The target is small ribosomal subunit protein bS6 from Candidatus Shapirobacteria.

Target sequence: MKESNYKYEVIVALNPKTESKDKEKTIKLIEDKVTSMAFSINNRENLGNKELAYKIKGLEKGDFWVFTIGGDKPIKSAEFKLFLNRDLQVIRYLILKI

Starting antibody Fv, numbered sequentially along each chain: VH: QVQLQQSGPELVRPGASVKMSCKASGYTFTNYVMHWVKQRPGQALEWIGMIDPEDGETTLNQKFRGKATLNVDKSSNTAYMQLSSLTSEDSAVYYCARRQSRGSYWGQGTTLTVSS VL: DIQMTQSPASLSASVGETVTITCRASENVFFILTWYQQKQGKSPQLLVYNIDKLAEGVPSRFSGSGSGTQFSLKINSLQPEDFGGYFCQHRGEDSITFGGGTKLEVK

All structures and binding effects described here are computed, and none is measured.

## Design 1: light-chain Glu93

With light-chain E93D, the antibody is predicted to bind much worse than the starting design. Glu93, in CDR-L3, forms a salt bridge with target Lys81, rests against Leu94, Ile95 and Leu96, and hydrogen-bonds to the Ile95 backbone. With aspartate, the complex cannot be modelled reliably. The charge is unchanged, so the extra reach of glutamate probably matters. The starting design remains the running best.

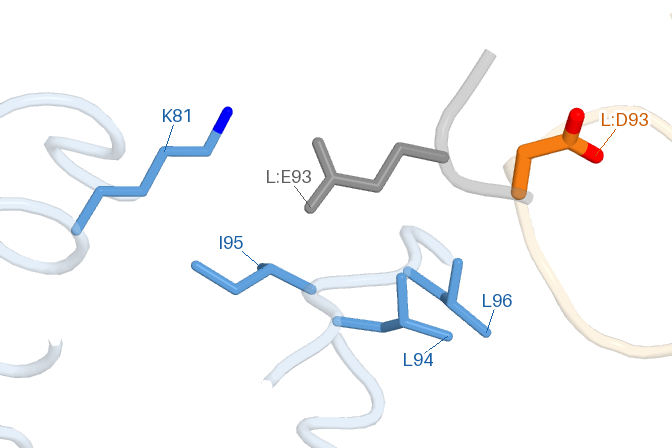
Light-chain E93D near target Lys81, Leu94, Ile95 and Leu96, with the old side chain gray, the new one orange and target residues blue. Throughout, dashed lines are the polar contacts of just the one model drawn; the text follows the consensus of the predictions, so the two can differ.

## Design 2: light-chain Arg91

Light-chain R91K is predicted to bind worse, and is dropped. Arg91, also in CDR-L3, lies against target Leu96 and hydrogen-bonds to the Lys97 backbone. The lysine variant yields no dependable model of the complex. Positive charge alone seems insufficient: arginine's longer side chain and multiple donors may be needed to reach that backbone.

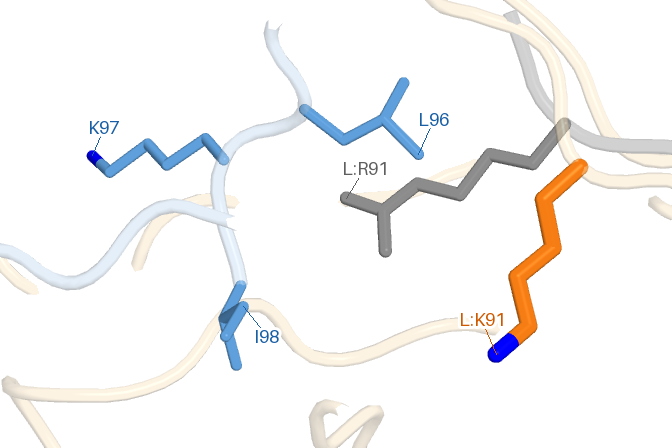
Light-chain R91K near target Leu96, Lys97 and Ile98.

## Design 3: position 31 of both chains

Heavy-chain N31S with light-chain F31I is predicted to bind better. In CDR-H1, Asn31 touches target Asn5, whereas serine meets Glu3 and hydrogen-bonds to the Ser4 backbone. Nearby, heavy-chain Thr28 and Thr30 gain hydrogen bonds to target Glu3 and Asn5. In CDR-L1, isoleucine keeps phenylalanine's contacts with target Ile11 and Phe64 and adds Leu47 and Lys50. Smaller side chains may let both loops settle closer, though their contributions cannot be separated. Both substitutions enter the running best.

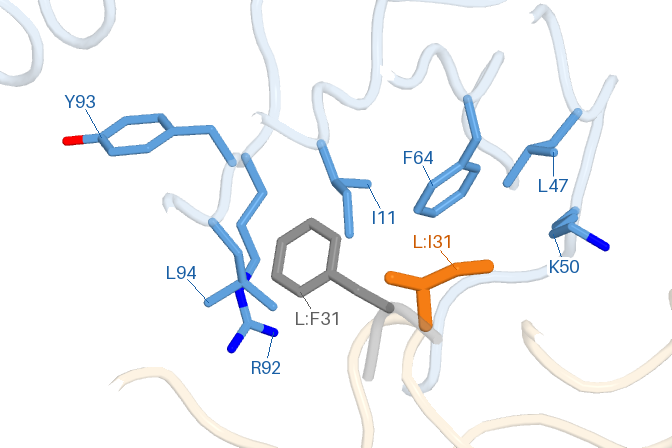
Light-chain F31I with target Ile11, Leu47, Lys50, Phe64 and Arg92 to Leu94.

## Design 4: heavy-chain Tyr32, light-chain Phe30 and Tyr49

This design combines heavy-chain Y32M with light-chain F30W and Y49H, and is predicted to bind worse. Methionine loses the tyrosine's hydrogen bonds to target Glu3 and Lys7 and only grazes Lys7 and Ile98. Tryptophan keeps most of Phe30's largely hydrophobic patch but loses target Ala13. Histidine gives up a faint framework contact with target Glu45. Poorer fit at either of the first two sites could be responsible, and nothing is kept.

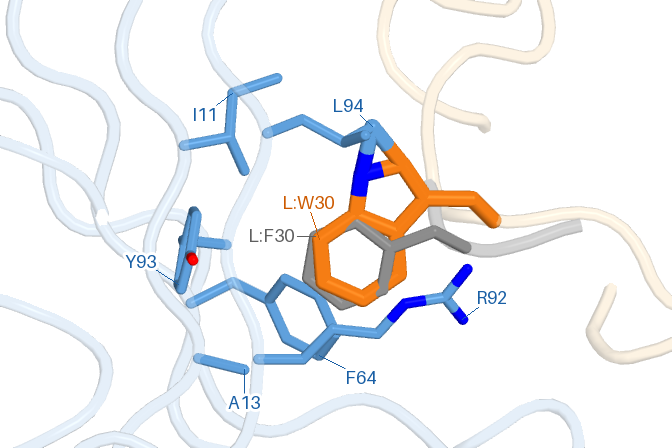
Light-chain F30W with target Ile11, Ala13, Phe64 and Arg92 to Leu94.

## Design 5: light-chain Ile32

The single substitution I32T in the light chain is predicted to bind much better. Isoleucine sits against target Ile11 and Leu96, while threonine only brushes these and Leu94. Elsewhere, light-chain Arg91 regains a contact with target Leu96 that was lost in design 3, and heavy-chain Glu54 hydrogen-bonds to target Asn5. The smaller side chain may relieve crowding, although the contacts do not fully explain so large a gain. This becomes the running best.

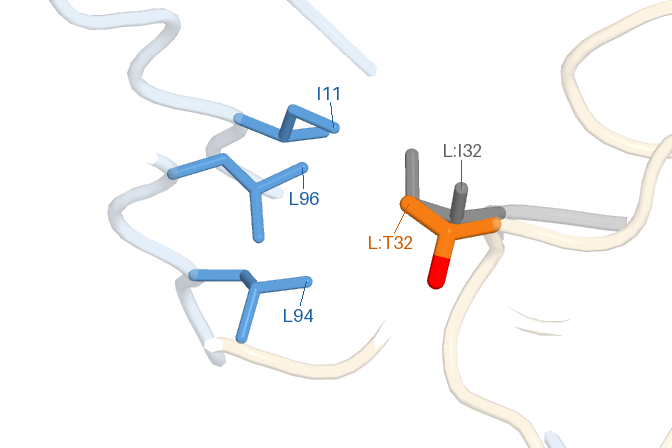
Light-chain I32T beside target Ile11, Leu94 and Leu96.

## Design 6: heavy-chain Ser31 and Tyr32, light-chain Phe30

Together, heavy-chain S31G and Y32R and light-chain F30P are predicted to bind worse. Glycine loses the hydrogen bond to target Ser4. Arginine gains a salt bridge with target Glu3 and bonds to the Ser4 and Asn5 backbone, but brings positive charge close to Lys7. Of the target patch that Phe30 covers, proline retains only Phe64. The antibody also shifts on the target. Lost hydrophobic contact and charge repulsion are both plausible costs, and the running best stands.

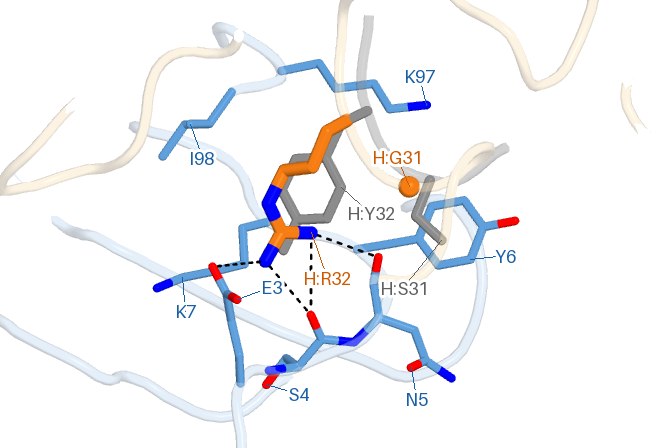
Heavy-chain Y32R and S31G with target Glu3 to Lys7, Lys97 and Ile98, the old binder superimposed on the new pose.

## Design 7: heavy-chain Glu57, light-chain Arg91

Pairing heavy-chain E57L with light-chain R91Y gives a design predicted to bind worse. Leucine in CDR-H2 cannot form glutamate's salt bridge with target Lys97. Tyrosine still lies against target Leu96 but lacks arginine's hydrogen bond to the Lys97 backbone. Weakening the hold on Lys97 from both chains is a likely cause. Neither substitution is retained.

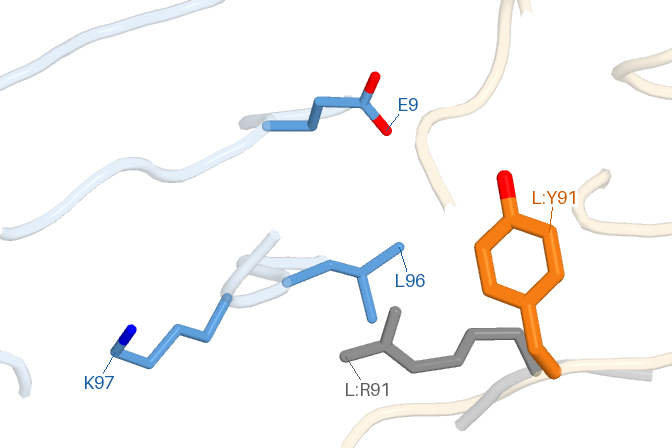
Light-chain R91Y near target Glu9, Leu96 and Lys97.

## Design 8: light-chain Ile31 and Asn50

Light-chain I31F and N50K give a design predicted to bind worse, so both are discarded. The restored phenylalanine keeps isoleucine's contacts and adds target Leu47. In CDR-L2, lysine trades asparagine's contact with Leu47 for target Val66 and a salt bridge with Glu9. Meanwhile, heavy-chain Ser101 loses its backbone hydrogen bond to Glu9, and heavy-chain Gln100 leaves target Ile98. The new salt bridge may come at the expense of CDR-H3.

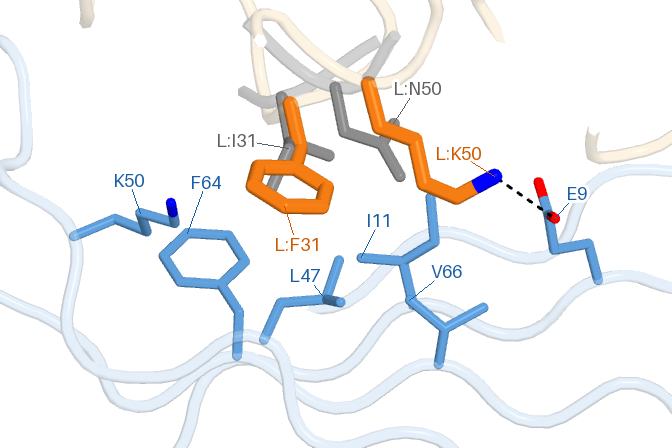
Light-chain I31F and N50K with target Glu9, Ile11, Leu47, Lys50, Phe64 and Val66.

## Design 9: heavy-chain Tyr32

Heavy-chain Y32F is predicted to bind about as well as the running best. Removing the hydroxyl removes a hydrogen bond to target Lys7, but the ring stays against Lys7 and Ile98. The hydroxyl therefore looks dispensable, and the ring may be the useful part. Tyrosine stays.

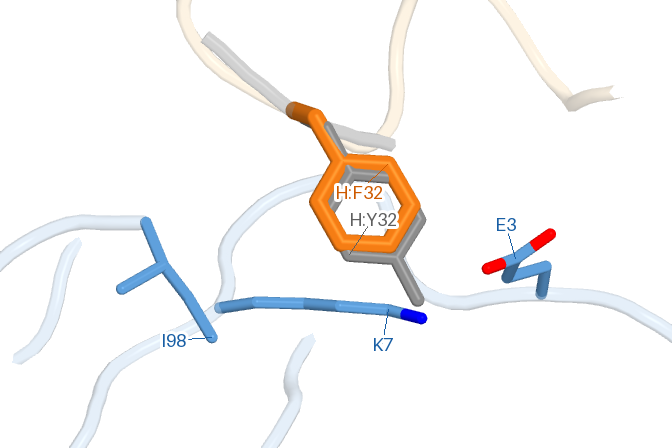
Heavy-chain Y32F near target Glu3, Lys7 and Ile98.

## Design 10: heavy-chain Ser31

With heavy-chain S31Q, predicted binding is essentially unchanged. Glutamine hydrogen-bonds to the backbone of target Glu3 instead of Ser4, and touches Ser4, Asn5 and Lys7. Heavy-chain Thr28 and Tyr32 each lose a hydrogen bond, so gains and losses may cancel. Serine is retained.

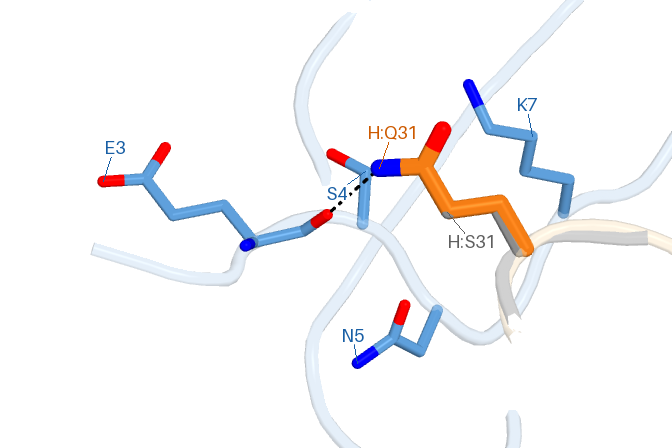
Heavy-chain S31Q with target Glu3, Ser4, Asn5 and Lys7.

## Design 11: heavy-chain Thr28 and Arg102, light-chain Phe30

A design carrying heavy-chain T28K and R102N with light-chain F30W is predicted to bind worse. Lysine, like threonine, engages target Glu3, now through its backbone, and adds a hydrogen bond to Asn5. Tryptophan touches the same target residues as Phe30. The clearest loss is in CDR-H3, where asparagine cannot replace arginine's salt bridge with target Glu45. That may explain the result, though tryptophan's bulk could contribute. None is carried forward.

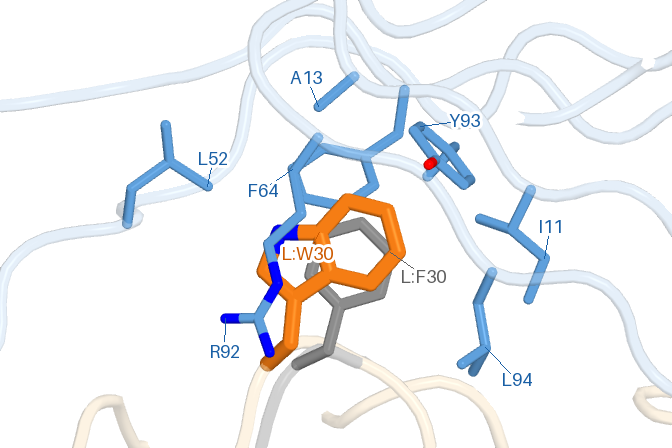
Light-chain F30W with target Ile11, Ala13, Leu52, Phe64 and Arg92 to Leu94.

## Design 12: light-chain Lys53

Light-chain K53R is predicted to bind about the same. In this CDR-L2 position, both side chains touch target Leu47, hydrogen-bond to its backbone and sit near the like charge of target Lys50. Arginine apparently preserves both the benefit and the drawback, and the running best keeps lysine.

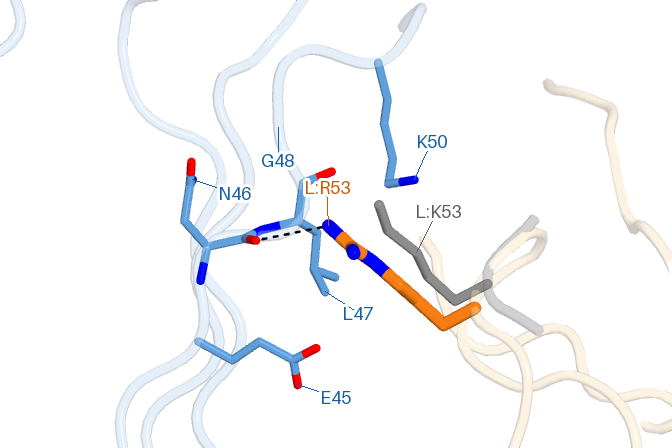
Light-chain K53R beside target Glu45 to Gly48 and Lys50.

## Design 13: heavy-chain Thr30 and Gln100

Heavy-chain T30L and Q100H leave predicted binding much as it is, and are not adopted. Leucine loses threonine's hydrogen bond to target Asn5, while histidine takes over glutamine's contact with target Ile98. Unless the effects offset each other, that hydrogen bond contributes little.

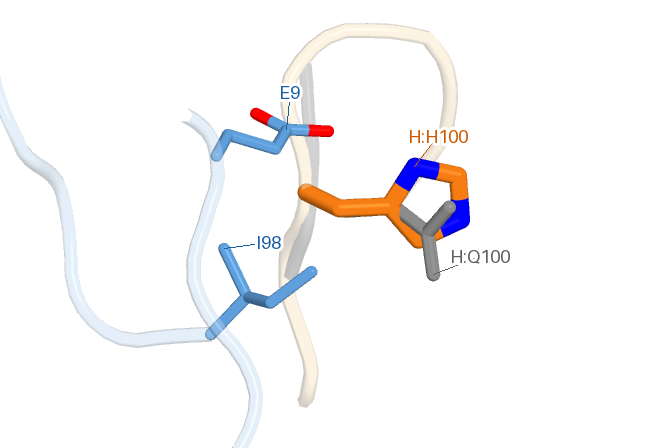
Heavy-chain Q100H near target Glu9 and Ile98.

## Design 14: heavy-chain Asp52, Glu57 and Arg99

With D52N, E57D and R99L, all in the heavy chain, the antibody is predicted to bind better. Asn52 gives up aspartate's salt bridge with target Lys97 and lightly touches Asn5 and Tyr6. Asp57 preserves the other bridge to Lys97. Leu99, like the arginine before it, only skims target Ile98. The contacts do not explain the gain, although they suggest that one acidic partner for Lys97 is enough. All three join the running best.

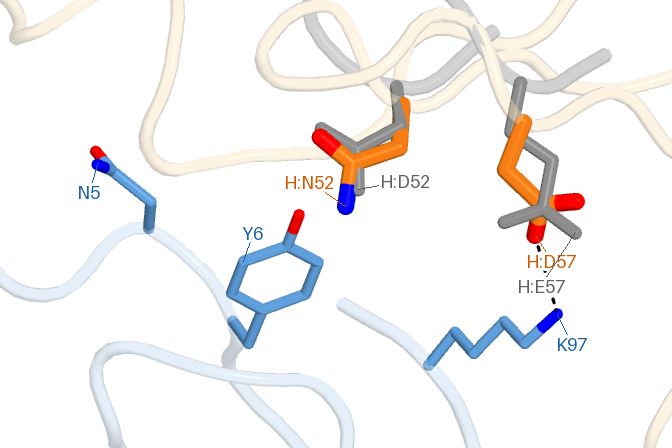
Heavy-chain D52N and E57D near target Asn5, Tyr6 and Lys97.

## Design 15: heavy-chain Val33, light-chain Val29 and Arg91

Heavy-chain V33F with light-chain V29E and R91L is predicted to bind much worse. Phenylalanine keeps valine's backbone hydrogen bond with target Ile98 but no longer nestles against that residue. Glutamate makes only faint contacts, with target Arg92 and Leu94 instead of Ala53. Leucine loses arginine's bond to the target Lys97 backbone, and heavy-chain Asp57 loses its salt bridge too. Disruption around Lys97 again seems likely, and the running best is unchanged.

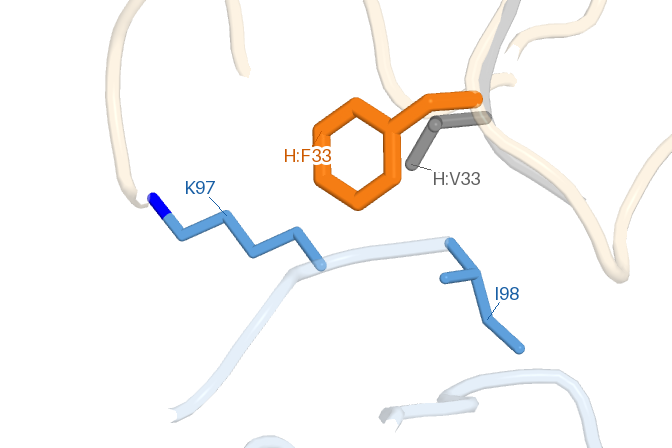
Heavy-chain V33F beside target Lys97 and Ile98.

## Design 16: light-chain Val29

For light-chain V29L, the prediction is no real change in binding. Valine and leucine both make only glancing contact with target Ala53, so the extra carbon seems to find nothing useful. Valine remains.

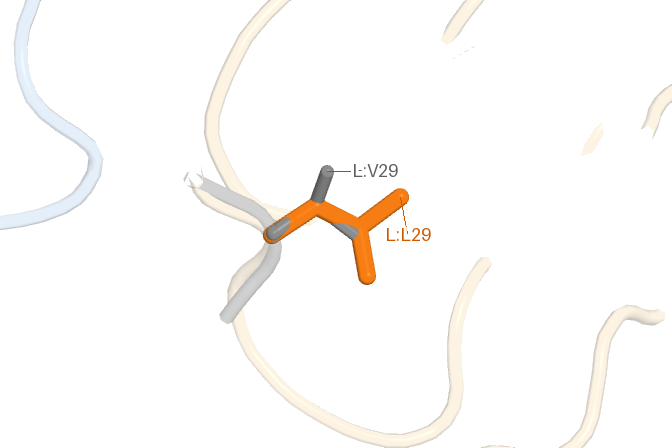
Light-chain V29L, with no target residue close enough to be drawn.

## Design 17: heavy-chain Glu54, light-chain Ile96

Heavy-chain E54F with light-chain I96L is predicted to bind about equally well. Phenylalanine loses glutamate's hydrogen bond to target Asn5 but still rests against Asn5 and Tyr6, which may be enough. Neither residue at light-chain position 96 makes lasting contact with the target. Both substitutions are set aside.

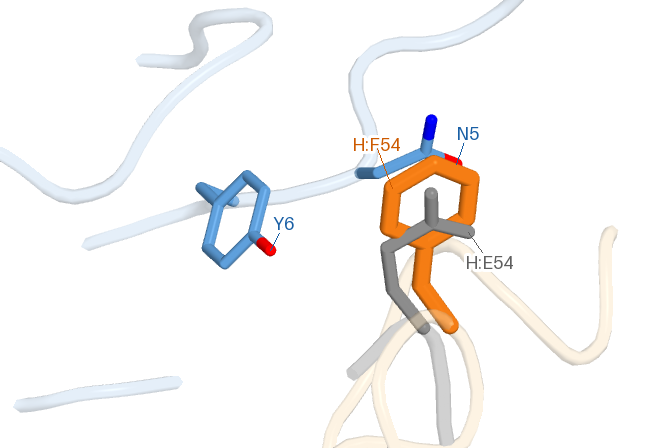
Heavy-chain E54F near target Asn5 and Tyr6.

## The final design

Design 14 is the best overall. Its interface is modelled with confidence, and it is predicted to bind much better than the start. It carries heavy-chain N31S, D52N, E57D and R99L, and light-chain F31I and I32T.

Final sequence: VH: QVQLQQSGPELVRPGASVKMSCKASGYTFTSYVMHWVKQRPGQALEWIGMINPEDGDTTLNQKFRGKATLNVDKSSNTAYMQLSSLTSEDSAVYYCARLQSRGSYWGQGTTLTVSS VL: DIQMTQSPASLSASVGETVTITCRASENVFITLTWYQQKQGKSPQLLVYNIDKLAEGVPSRFSGSGSGTQFSLKINSLQPEDFGGYFCQHRGEDSITFGGGTKLEVK

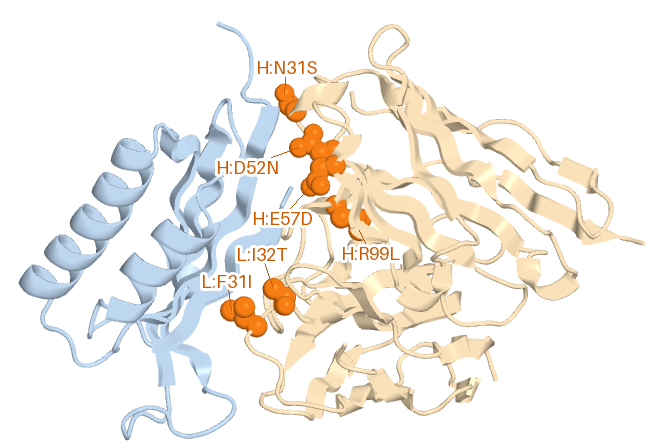
The whole final complex, with the target pale blue, the binder pale orange and side chains that differ from the start shown as orange spheres.

## What this target wants

The predictions favor a firm hold on the target's C-terminal strand. Light-chain Glu93 reaches target Lys81 and the Ile95 backbone, and light-chain Arg91 reaches the Lys97 backbone. Even conservative replacements at these positions are predicted to weaken binding. The best design also keeps an acid at heavy-chain 57 for target Lys97, and a compact valine at heavy-chain 33 against Lys97 and Ile98.

On the hydrophobic face around target Ile11, Phe64 and Leu94, the predictions favor light-chain Phe30, Ile31 and Thr32. The small threonine has the clearest support, since it improves predicted binding on its own. In the heavy chain, an aromatic ring at 32 suits target Lys7 and Ile98, and Arg102 complements target Glu45, although that pairing is never tested alone. Individual hydrogen bonds to the target's N-terminal residues appear more negotiable.

The models argue against shortening light-chain Glu93, replacing light-chain Arg91 or restoring isoleucine at light-chain 32. With less certainty, because the substitutions come in groups, they also disfavor replacing light-chain Phe30, enlarging heavy-chain Val33 and adding a salt bridge that displaces existing contacts.